# An antibody Fv against a DNA topoisomerase surface

The binder covered a patch of a bilaterian ATP-hydrolyzing DNA topoisomerase made up of a helix, the loop after it, an adjoining strand and the start of another helix. All structures and binding outcomes described here came from computational prediction, not experiment.

Target sequence: MDEQRFACSGEIAILSDDTVEITELPIRVWTQNYKESVVEAMLEGSEKQKYTIQDYKEYHTDATVRFVIKMTKEKLREAEMEGLHKVFKLQTAINTTSMVLFDAAGCLRK

Starting Fv: VH: EVQLVESGGGVVQPGGSLRLSCAASGFNFDVFFMSWIRQAPGKGLEWVSGISSDGSETYYRDSVKGRFTISRDNSRKTLYLQMNSLRAEDTAVYYCARLRSPFSTRLKKYYWGQGTTVTVSS VL: DIVMTQTPLSLPVTPGEPASISCRSNQDLLNSDGYNFLEWYLQKPGQSPRLLIYKASNRDSGVPDRFSGSGAGTDFTLRISRVEAEDVGVYYCMQSLQLPYTFGQGTKVDIK

Predicted complex (target, then binder):
């Protein structure tokens, strides 16, 4: 393989059967942009949005990010099976073509 | 595009029954609270009934409780209102709507259908 | 049930001039998260209601900026800064704090 890709991951956890918490966004992902392009898009509920959320709350500080997201139990179960980081767009890739870098920004799982 | 299309209205005698349907498209119907609102001729708007996203919780205005039954079929993206023991005062245009659930704080987009007319007369 | 009272019930207007509609509730509409769950609708003749304002002061998309909502708690106002002919219709406030949701009686806005 002549190209290496590294994943930068945010942090997401299940708080209950209808609630997830996001406490870290990937590198270069800005909080306001993520809110508008990902969280609000999931709230609108268009037919293209497989994982519609019901509500969210924000508890950010100057130094921290925190979203608490409500969704139906069925949708959360399905999202967990597909992969929460994928569903909530909490992975980005860094591509380097001139050097071989070993896991410099984060870990890929699976 | 979001659409809500009501059907099933008509003319019925007092004591009769009708079943209203609302076909939903353009959004993930199965995650939203849904409502029926009515408007008698020349009168104001009146919220009638609501139902949780999975159908497990149902809510009614007192004047229709025990006579009307709200339901939904999420696989068919359809909201229903079964109306029994109809009275003259139930004569109205009935609207299907996606309004805010009392348990959510962030919903910004509300949608209404065009309505279906129910006339209860002898 | 929360009772919503609108004034005036009839509002003749002259195009180009401002107009205001008052909506009062018998209970505080502020929820624990700091939102006032009060909506304003316009129903033009022959049409279904159109949302103008949600959470007391936020314009829905596509609503002209001449419409504004203000107030908190139990007293709310819809203001039209410069009335236009297409603003004719019946305006309703609605509380969405708790079920059953309830509407004001409506304010019929018409050209003098």
């Amino acid at each position: 393989m002549d190209e290496q890709r590294f994943a930068c991951s945010g942090e997401i956890a299940i708080l209950s059967d209808d609630t997830v918490e996001i406490t870290e966004l990937p590198i270069r992902v800005w909080t306001q942009n993520y809110k508008e392009s990902v969280v609000e898009a999931m709230l609108e509920g268009s037919e293209k949005q497989k994982y519609t959320i019901q509500d969210y709350k924000e508890y950010h500080t100057d130094a921290t990010v925190r979203f608490v997201i409500k969704m139906t139990k069925e949708k959360l179960r399905e999202a967990e099976m597909e992969g929460l980081h994928k569903v909530f767009k909490l992975q980005t890739a860094i591509n380097t073509t001139s050097m071989v870098l070993f896991d410099a920004a984060g870990c890929l799982r699976k | 595009e979001v659409q809500l299309v009501e059907s099933g209205g008509g003319v019925v005698q007092p004591g009769g029954s009708l079943r209203l349907s609302c076909a939903a498209s353009g959004f993930n119907f199965d995650v939203f609270f849904m409502s029926w609102i009515r408007q008698a001729p020349g009168k104001g708007l009146e919220w009638v009934s609501g139902i949780s996203s999975d159908g497990s919780e149902t809510y009614y205005r007192d004047s229709v409780k025990g006579r009307f039954t709200i339901s939904r079929d999420n696989s068919r993206k359809t909201l229903y209102l079964q109306m029994n023991s109809l009275r003259a005062e139930d004569t109205a245009v009935y609207y299907c709507a996606r309004l805010r659930s009392p348990f959510s704080t962030r919903l910004k987009k509300y949608y209404w259908g065009q309505g279906t007319t129910v006339t209860v007369s002898s | 049930d929360i009772v919503m009272t609108q004034t005036p019930l009839s509002l003749p207007v002259t195009p180009g001039e401002p107009a205001s509609i008052s909506c009062r509730s018998n209970q505080d509409l502020l929820n624990s998260d700091g939102y006032n769950f009060l909506e304003w609708y316009l129903q033009k003749p022959g049409q279904s209601p159109r949302l103008l304002i949600y959470k007391a002061s936020n314009r829905d998309s596509g609503v002209p900026d001449r419409f504004s909502g203000s107030g908190a708690g139990t007293d709310f106002t819809l203001r039209i800064s410069r009335v236009e002919a297409e603003d004719v219709g019946v305006y309703y406030c609605m509380q969405s704090l708790q079920l059953p949701y309830t509407f004001g009686q409506g304010t019929k806005v018409d050209i003098k």

Numbering runs sequentially along each chain. Binder residues are marked VH or VL, and all replacements were in VH.

At the start, CDR-H1 lay against the target's Gly45–Thr52 loop and reached Thr72 and Lys75. CDR-H3 followed the target's Gln54–Lys57 strand, and VH Lys108 paired with target Glu40. VL Asp33 formed a salt bridge with target Lys57.

## The heavy-chain loops around Thr52 and Asp55

The first variant combined F32D and S53Y and was predicted to impair binding severely. VH Phe32 had packed against target Gly45 and Thr52, while VH Ser53 had hydrogen-bonded to target Gln54. The variant could not be placed reliably on the target. Putting a charge in an aromatic packing site or crowding a small polar contact could each have been responsible.

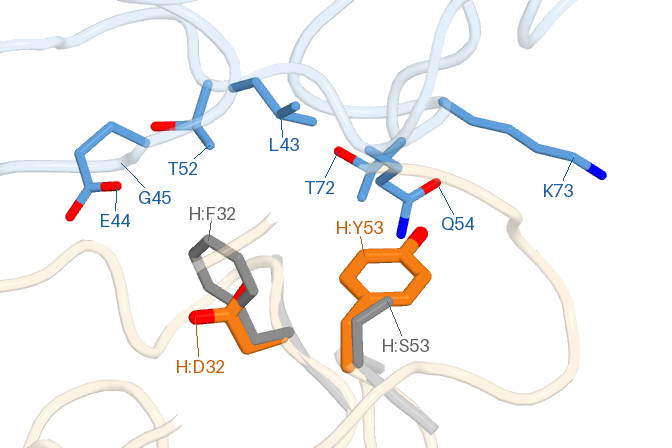
VH F32D and S53Y overlaid on the earlier pose near target Gly45, Thr52 and Gln54, with old side chains gray, new ones orange and target residues blue. Dashes in these pictures mark polar contacts in a single prediction; the text counts only contacts that most of the models share.

S104M with K109H was expected to reduce affinity sharply. VH Ser104 had rested against target Asp55, and VH Lys109 had only grazed target Glu44. No dependable binding orientation emerged. Methionine may have been too bulky beside the strand, but the loss of lysine's charge could also have mattered.

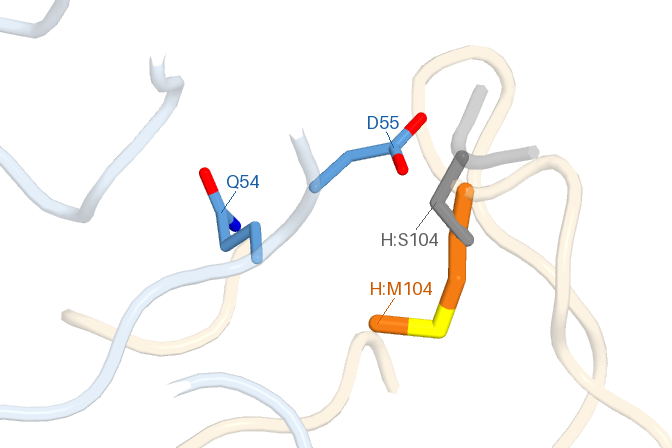
VH S104M beside target Gln54 and Asp55.

Together, N28Y, R106N and K109R were predicted to impair binding greatly. VH Asn28 had hydrogen-bonded to target Thr52 and to the loop backbone at Gly45, Ser46 and Gln49. VH Arg106 had packed on target Leu43, bonded to Asp55 and Tyr56, and paired with Glu58. With both networks altered alongside the peripheral VH Lys109, and the variant's placement uncertain, no single cause could be assigned.

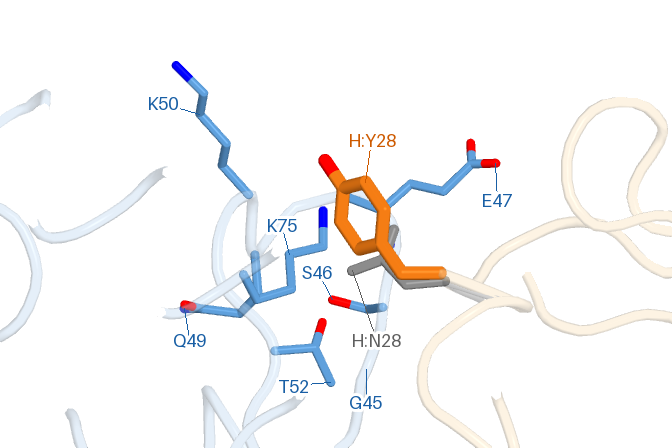
VH N28Y with the target's Gly45–Thr52 loop and Lys75.

The pair N28D and F103W was predicted to improve binding and became the running best. VH Asp28 traded asparagine's loop hydrogen bonds for a salt bridge to target Lys75, while VH Trp103, like the phenylalanine before it, only brushed target Asp55. The binder shifted, and VH Arg100 gained hydrogen bonds to target Thr52 and the backbone of Leu43 and Glu44. VH Val31 and Phe32 lost their packing on target Thr52, and Phe32 also left Gly45. The new charge pair was a plausible benefit, though neither replacement was tested alone.

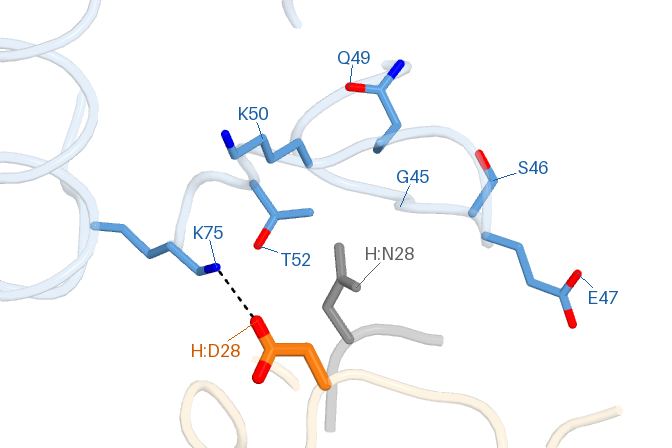
VH N28D near target Gly45, Thr52 and Lys75.

## CDR-H3 along the strand

On this new background, R100N, S104R and R106N together were expected to reduce affinity. VH Arg100 had bridged the target's helix and strand, VH Ser104 had bonded to target Asp55, and VH Arg106 had engaged target Leu43, Asp55, Tyr56 and Glu58. The binder moved, and none of the new residues held a stable contact. Neighboring VH Thr105, Leu107 and Lys109 also lost contacts, suggesting that the combination dislodged the loop as a whole.

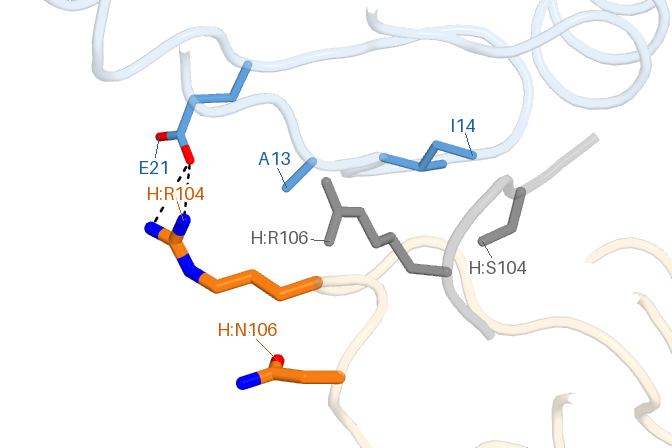
VH R106N and S104R, with the old binder overlaid on the new pose, near target Ala13, Ile14 and Glu21.

A large predicted impairment of binding followed from S104D with R106Y. The replacements put a carboxylate where VH Ser104 had bonded to target Asp55 and removed the charge that paired VH Arg106 with target Glu58. The complex could not be modelled with confidence. Repulsion from the acidic strand was one possible cause, and tyrosine's bulk another.

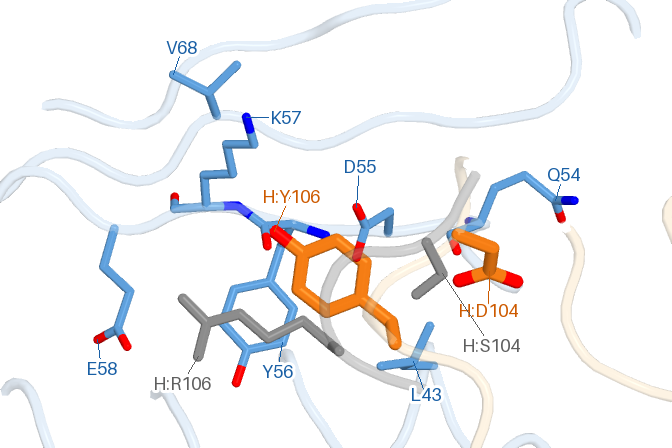
VH S104D and R106Y overlaid on the earlier pose beside target Asp55, Tyr56 and Glu58.

## CDR-H1 beside Lys75

D28G alone was expected to reduce affinity substantially. The salt bridge from VH Asp28 to target Lys75 vanished, leaving glycine in faint contact with target Ser46. VH Arg100 also lost contacts with target Glu44, Thr52 and Gln54. Renewed packing of VH Val31 on target Thr52 and a salt bridge from VH Lys77 to target Glu47 did not compensate. The aspartate therefore seemed to help hold the binder in position.

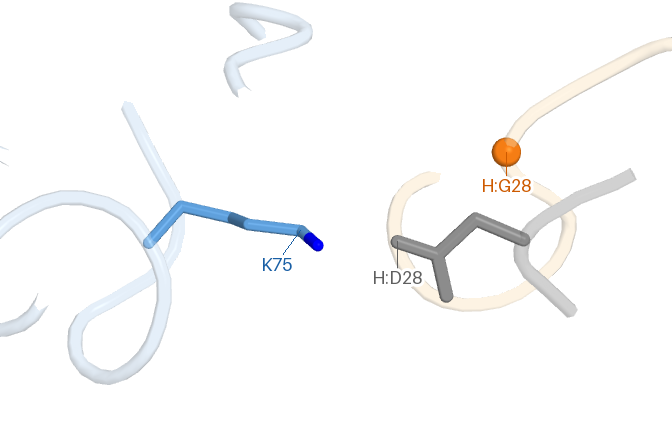
VH D28G and target Lys75.

## The strand and its neighboring residues

The charge reversal R106E was predicted to impair binding drastically. VH Arg106 had paired with target Glu58 and lain along Asp55 and Tyr56, whereas the glutamate variant had no reliable placement. Although arginine had sat near a like charge, target Lys35, an acid here probably met stronger repulsion from Asp55 and Glu58.

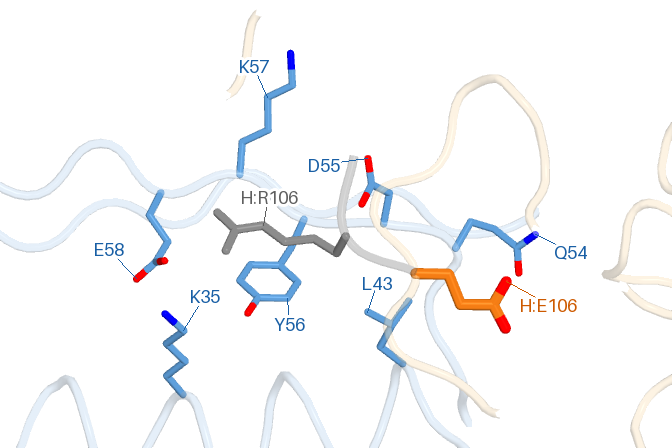
VH R106E overlaid on the earlier pose among target Lys35, Asp55, Tyr56 and Glu58.

For S101T with T105F, expected affinity was greatly reduced. VH Ser101 had scarcely reached target Gln54, but VH Thr105 had bonded to target Asp55 through both backbone and side chain and had packed on Lys57. The variant's orientation was unresolved. Phenylalanine lacks threonine's hydroxyl and needs more room, though the added branch at VH position 101 might also have disturbed the loop.

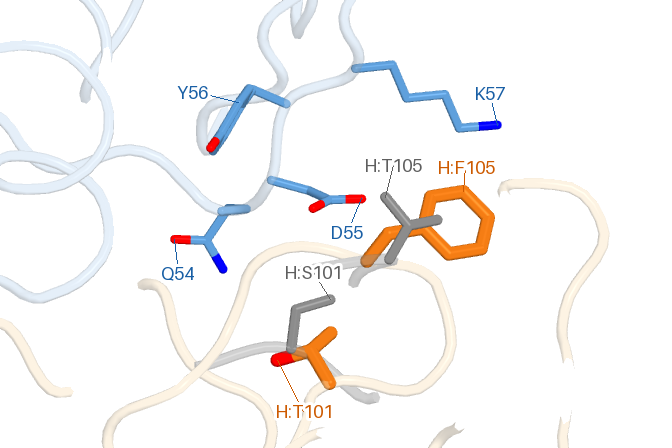
VH T105F and S101T overlaid on the earlier pose along target Gln54–Lys57.

Combining V31Q and R100E was predicted to impair binding heavily. VH Val31 had packed on target Thr72 and Lys75, with a backbone bond to Gln54. VH Arg100 had bonded to the backbone of target Leu43 and Glu44 and to Thr52 and Gln54. No trustworthy complex resulted. Glutamate cannot donate hydrogen bonds as arginine does, and glutamine may have suited valine's compact packing site poorly.

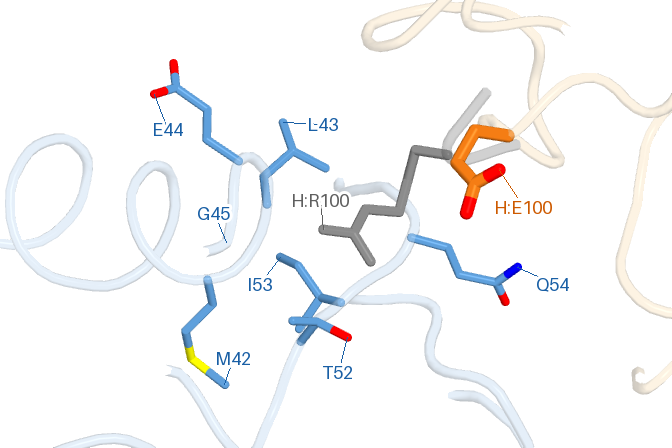
VH R100E near target Leu43, Glu44, Thr52 and Gln54.

By itself, R106N was expected to enhance affinity, and it joined N28D and F103W in the running best. VH Asn106 gave up the salt bridge to target Glu58 and the packing on Leu43, but kept its bonds to Asp55 and Tyr56 and added a side-chain bond to Asp55. The like-charge pairing with target Lys35 disappeared. As the binder shifted, VH Asp28 gained bonds to target Gly45 and Thr52, while VH Arg100 lost its bonds to target Leu43, Glu44 and Thr52. A shorter neutral residue apparently let CDR-H1 settle against the loop. The earlier setbacks involving R106N thus probably reflected its accompanying replacements or background.

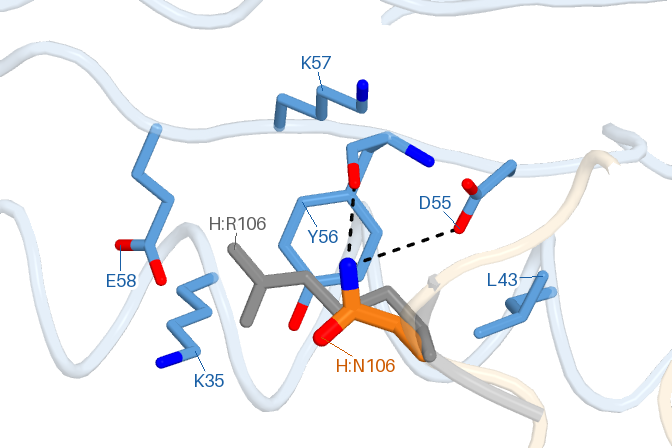
VH R106N among target Lys35, Asp55, Tyr56 and Glu58.

## Across CDR-H1 and CDR-H3

G26L, D30G and N106H together were predicted to improve binding, and all were carried into the running best. VH Leu26 skimmed target Gly45 as well as Ser46 and Glu47, which glycine had already brushed. VH Gly30 lightly touched target Thr72, where aspartate had held no lasting contact. VH His106 lost the side-chain bond to target Asp55 but kept the bonds involving the strand's backbone and packed on both Leu43 and Tyr56. VH Lys108 also gained packing on target Glu44. A polar ring plausibly suited the space beside Leu43, but the gain could not be divided among the replacements.

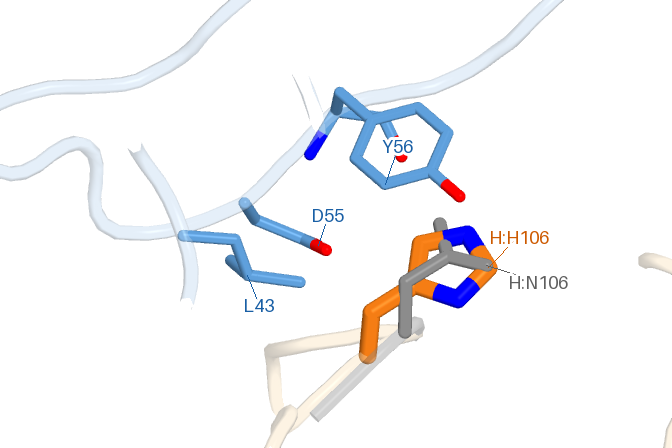
VH N106H with target Leu43, Asp55 and Tyr56.

F27L, F32L and S104Y were expected to reduce affinity considerably. VH Leu27, like the phenylalanine it replaced, only grazed the target loop. VH Leu32 lost the packing on target Gly45 and Thr52, while VH Tyr104 extended serine's contact with target Asp55 to Gln54 and Lys70. The wider contact may not have offset the lost aromatic packing, or tyrosine may itself have fitted poorly.

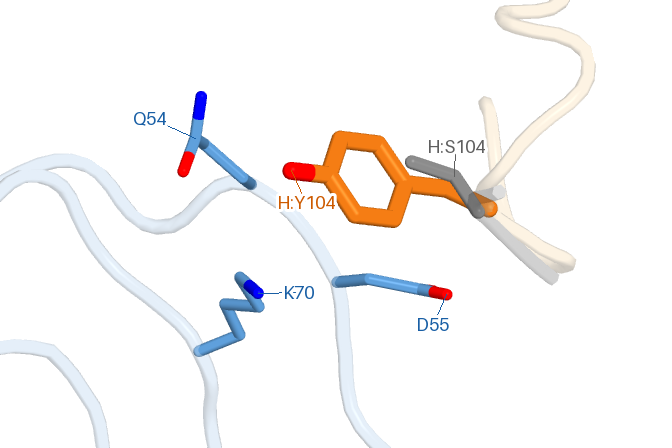
VH S104Y against target Gln54, Asp55 and Lys70.

## CDR-H2 and the loop-facing side of CDR-H1

T58I was predicted to impair binding markedly. Neither threonine nor isoleucine at VH position 58 made a persistent target contact, so the contacts offered no explanation.

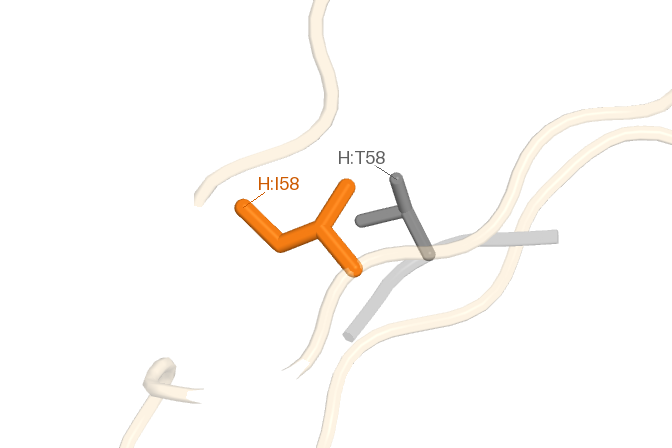
VH T58I, with no target residue close enough to be drawn.

With D28Y, expected affinity was strongly reduced. VH Tyr28 kept the backbone bond to target Gly45, packed on Ser46, Glu47, Lys50 and Lys75, and bonded to the Glu47 backbone. However, it lost aspartate's contacts with target Thr52 and the salt bridge to Lys75. Taken with D28G, this suggested that a short polar side chain mattered more here than broad contact.

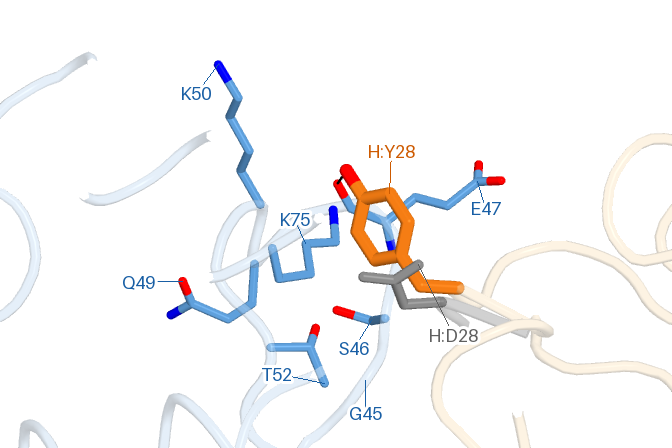
VH D28Y among target Glu47, Lys50, Thr52 and Lys75.

## The overall interface

The best design carried VH G26L, N28D, D30G, F103W and R106H. It had a confidently modelled interface and was predicted to bind far better than the starting Fv.

Final Fv: VH: EVQLVESGGGVVQPGGSLRLSCAASLFDFGVFFMSWIRQAPGKGLEWVSGISSDGSETYYRDSVKGRFTISRDNSRKTLYLQMNSLRAEDTAVYYCARLRSPWSTHLKKYYWGQGTTVTVSS VL: DIVMTQTPLSLPVTPGEPASISCRSNQDLLNSDGYNFLEWYLQKPGQSPRLLIYKASNRDSGVPDRFSGSGAGTDFTLRISRVEAEDVGVYYCMQSLQLPYTFGQGTKVDIK

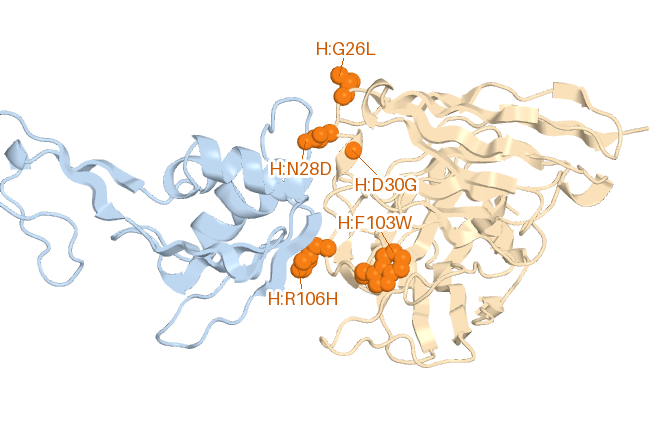
The final complex, with the target pale blue, the binder pale orange and side chains that differ from the start as orange spheres.

On the loop side, the predictions favored a short acidic residue at VH position 28, bonding to target Thr52 and pairing with Lys75. The best design also kept hydrophobic VH Val31 and aromatic VH Phe32 against target Thr52, and small polar VH Ser53 at target Gln54.

Along the strand, they favored backbone hydrogen bonds from VH positions 105 and 106 to target Asp55. Position 106 suited a polar, largely neutral side chain, either asparagine or a histidine that also packed on target Leu43 and Tyr56. VH Ser104 and Thr105 stayed small, although they were only ever replaced in combinations. Complementary charges flanked the site, with VH Lys108 at target Glu40 and VL Asp33 at target Lys57.

The predictions argued most directly against glycine or tyrosine at VH position 28, glutamate at 106 and, for reasons the contacts did not reveal, isoleucine at 58.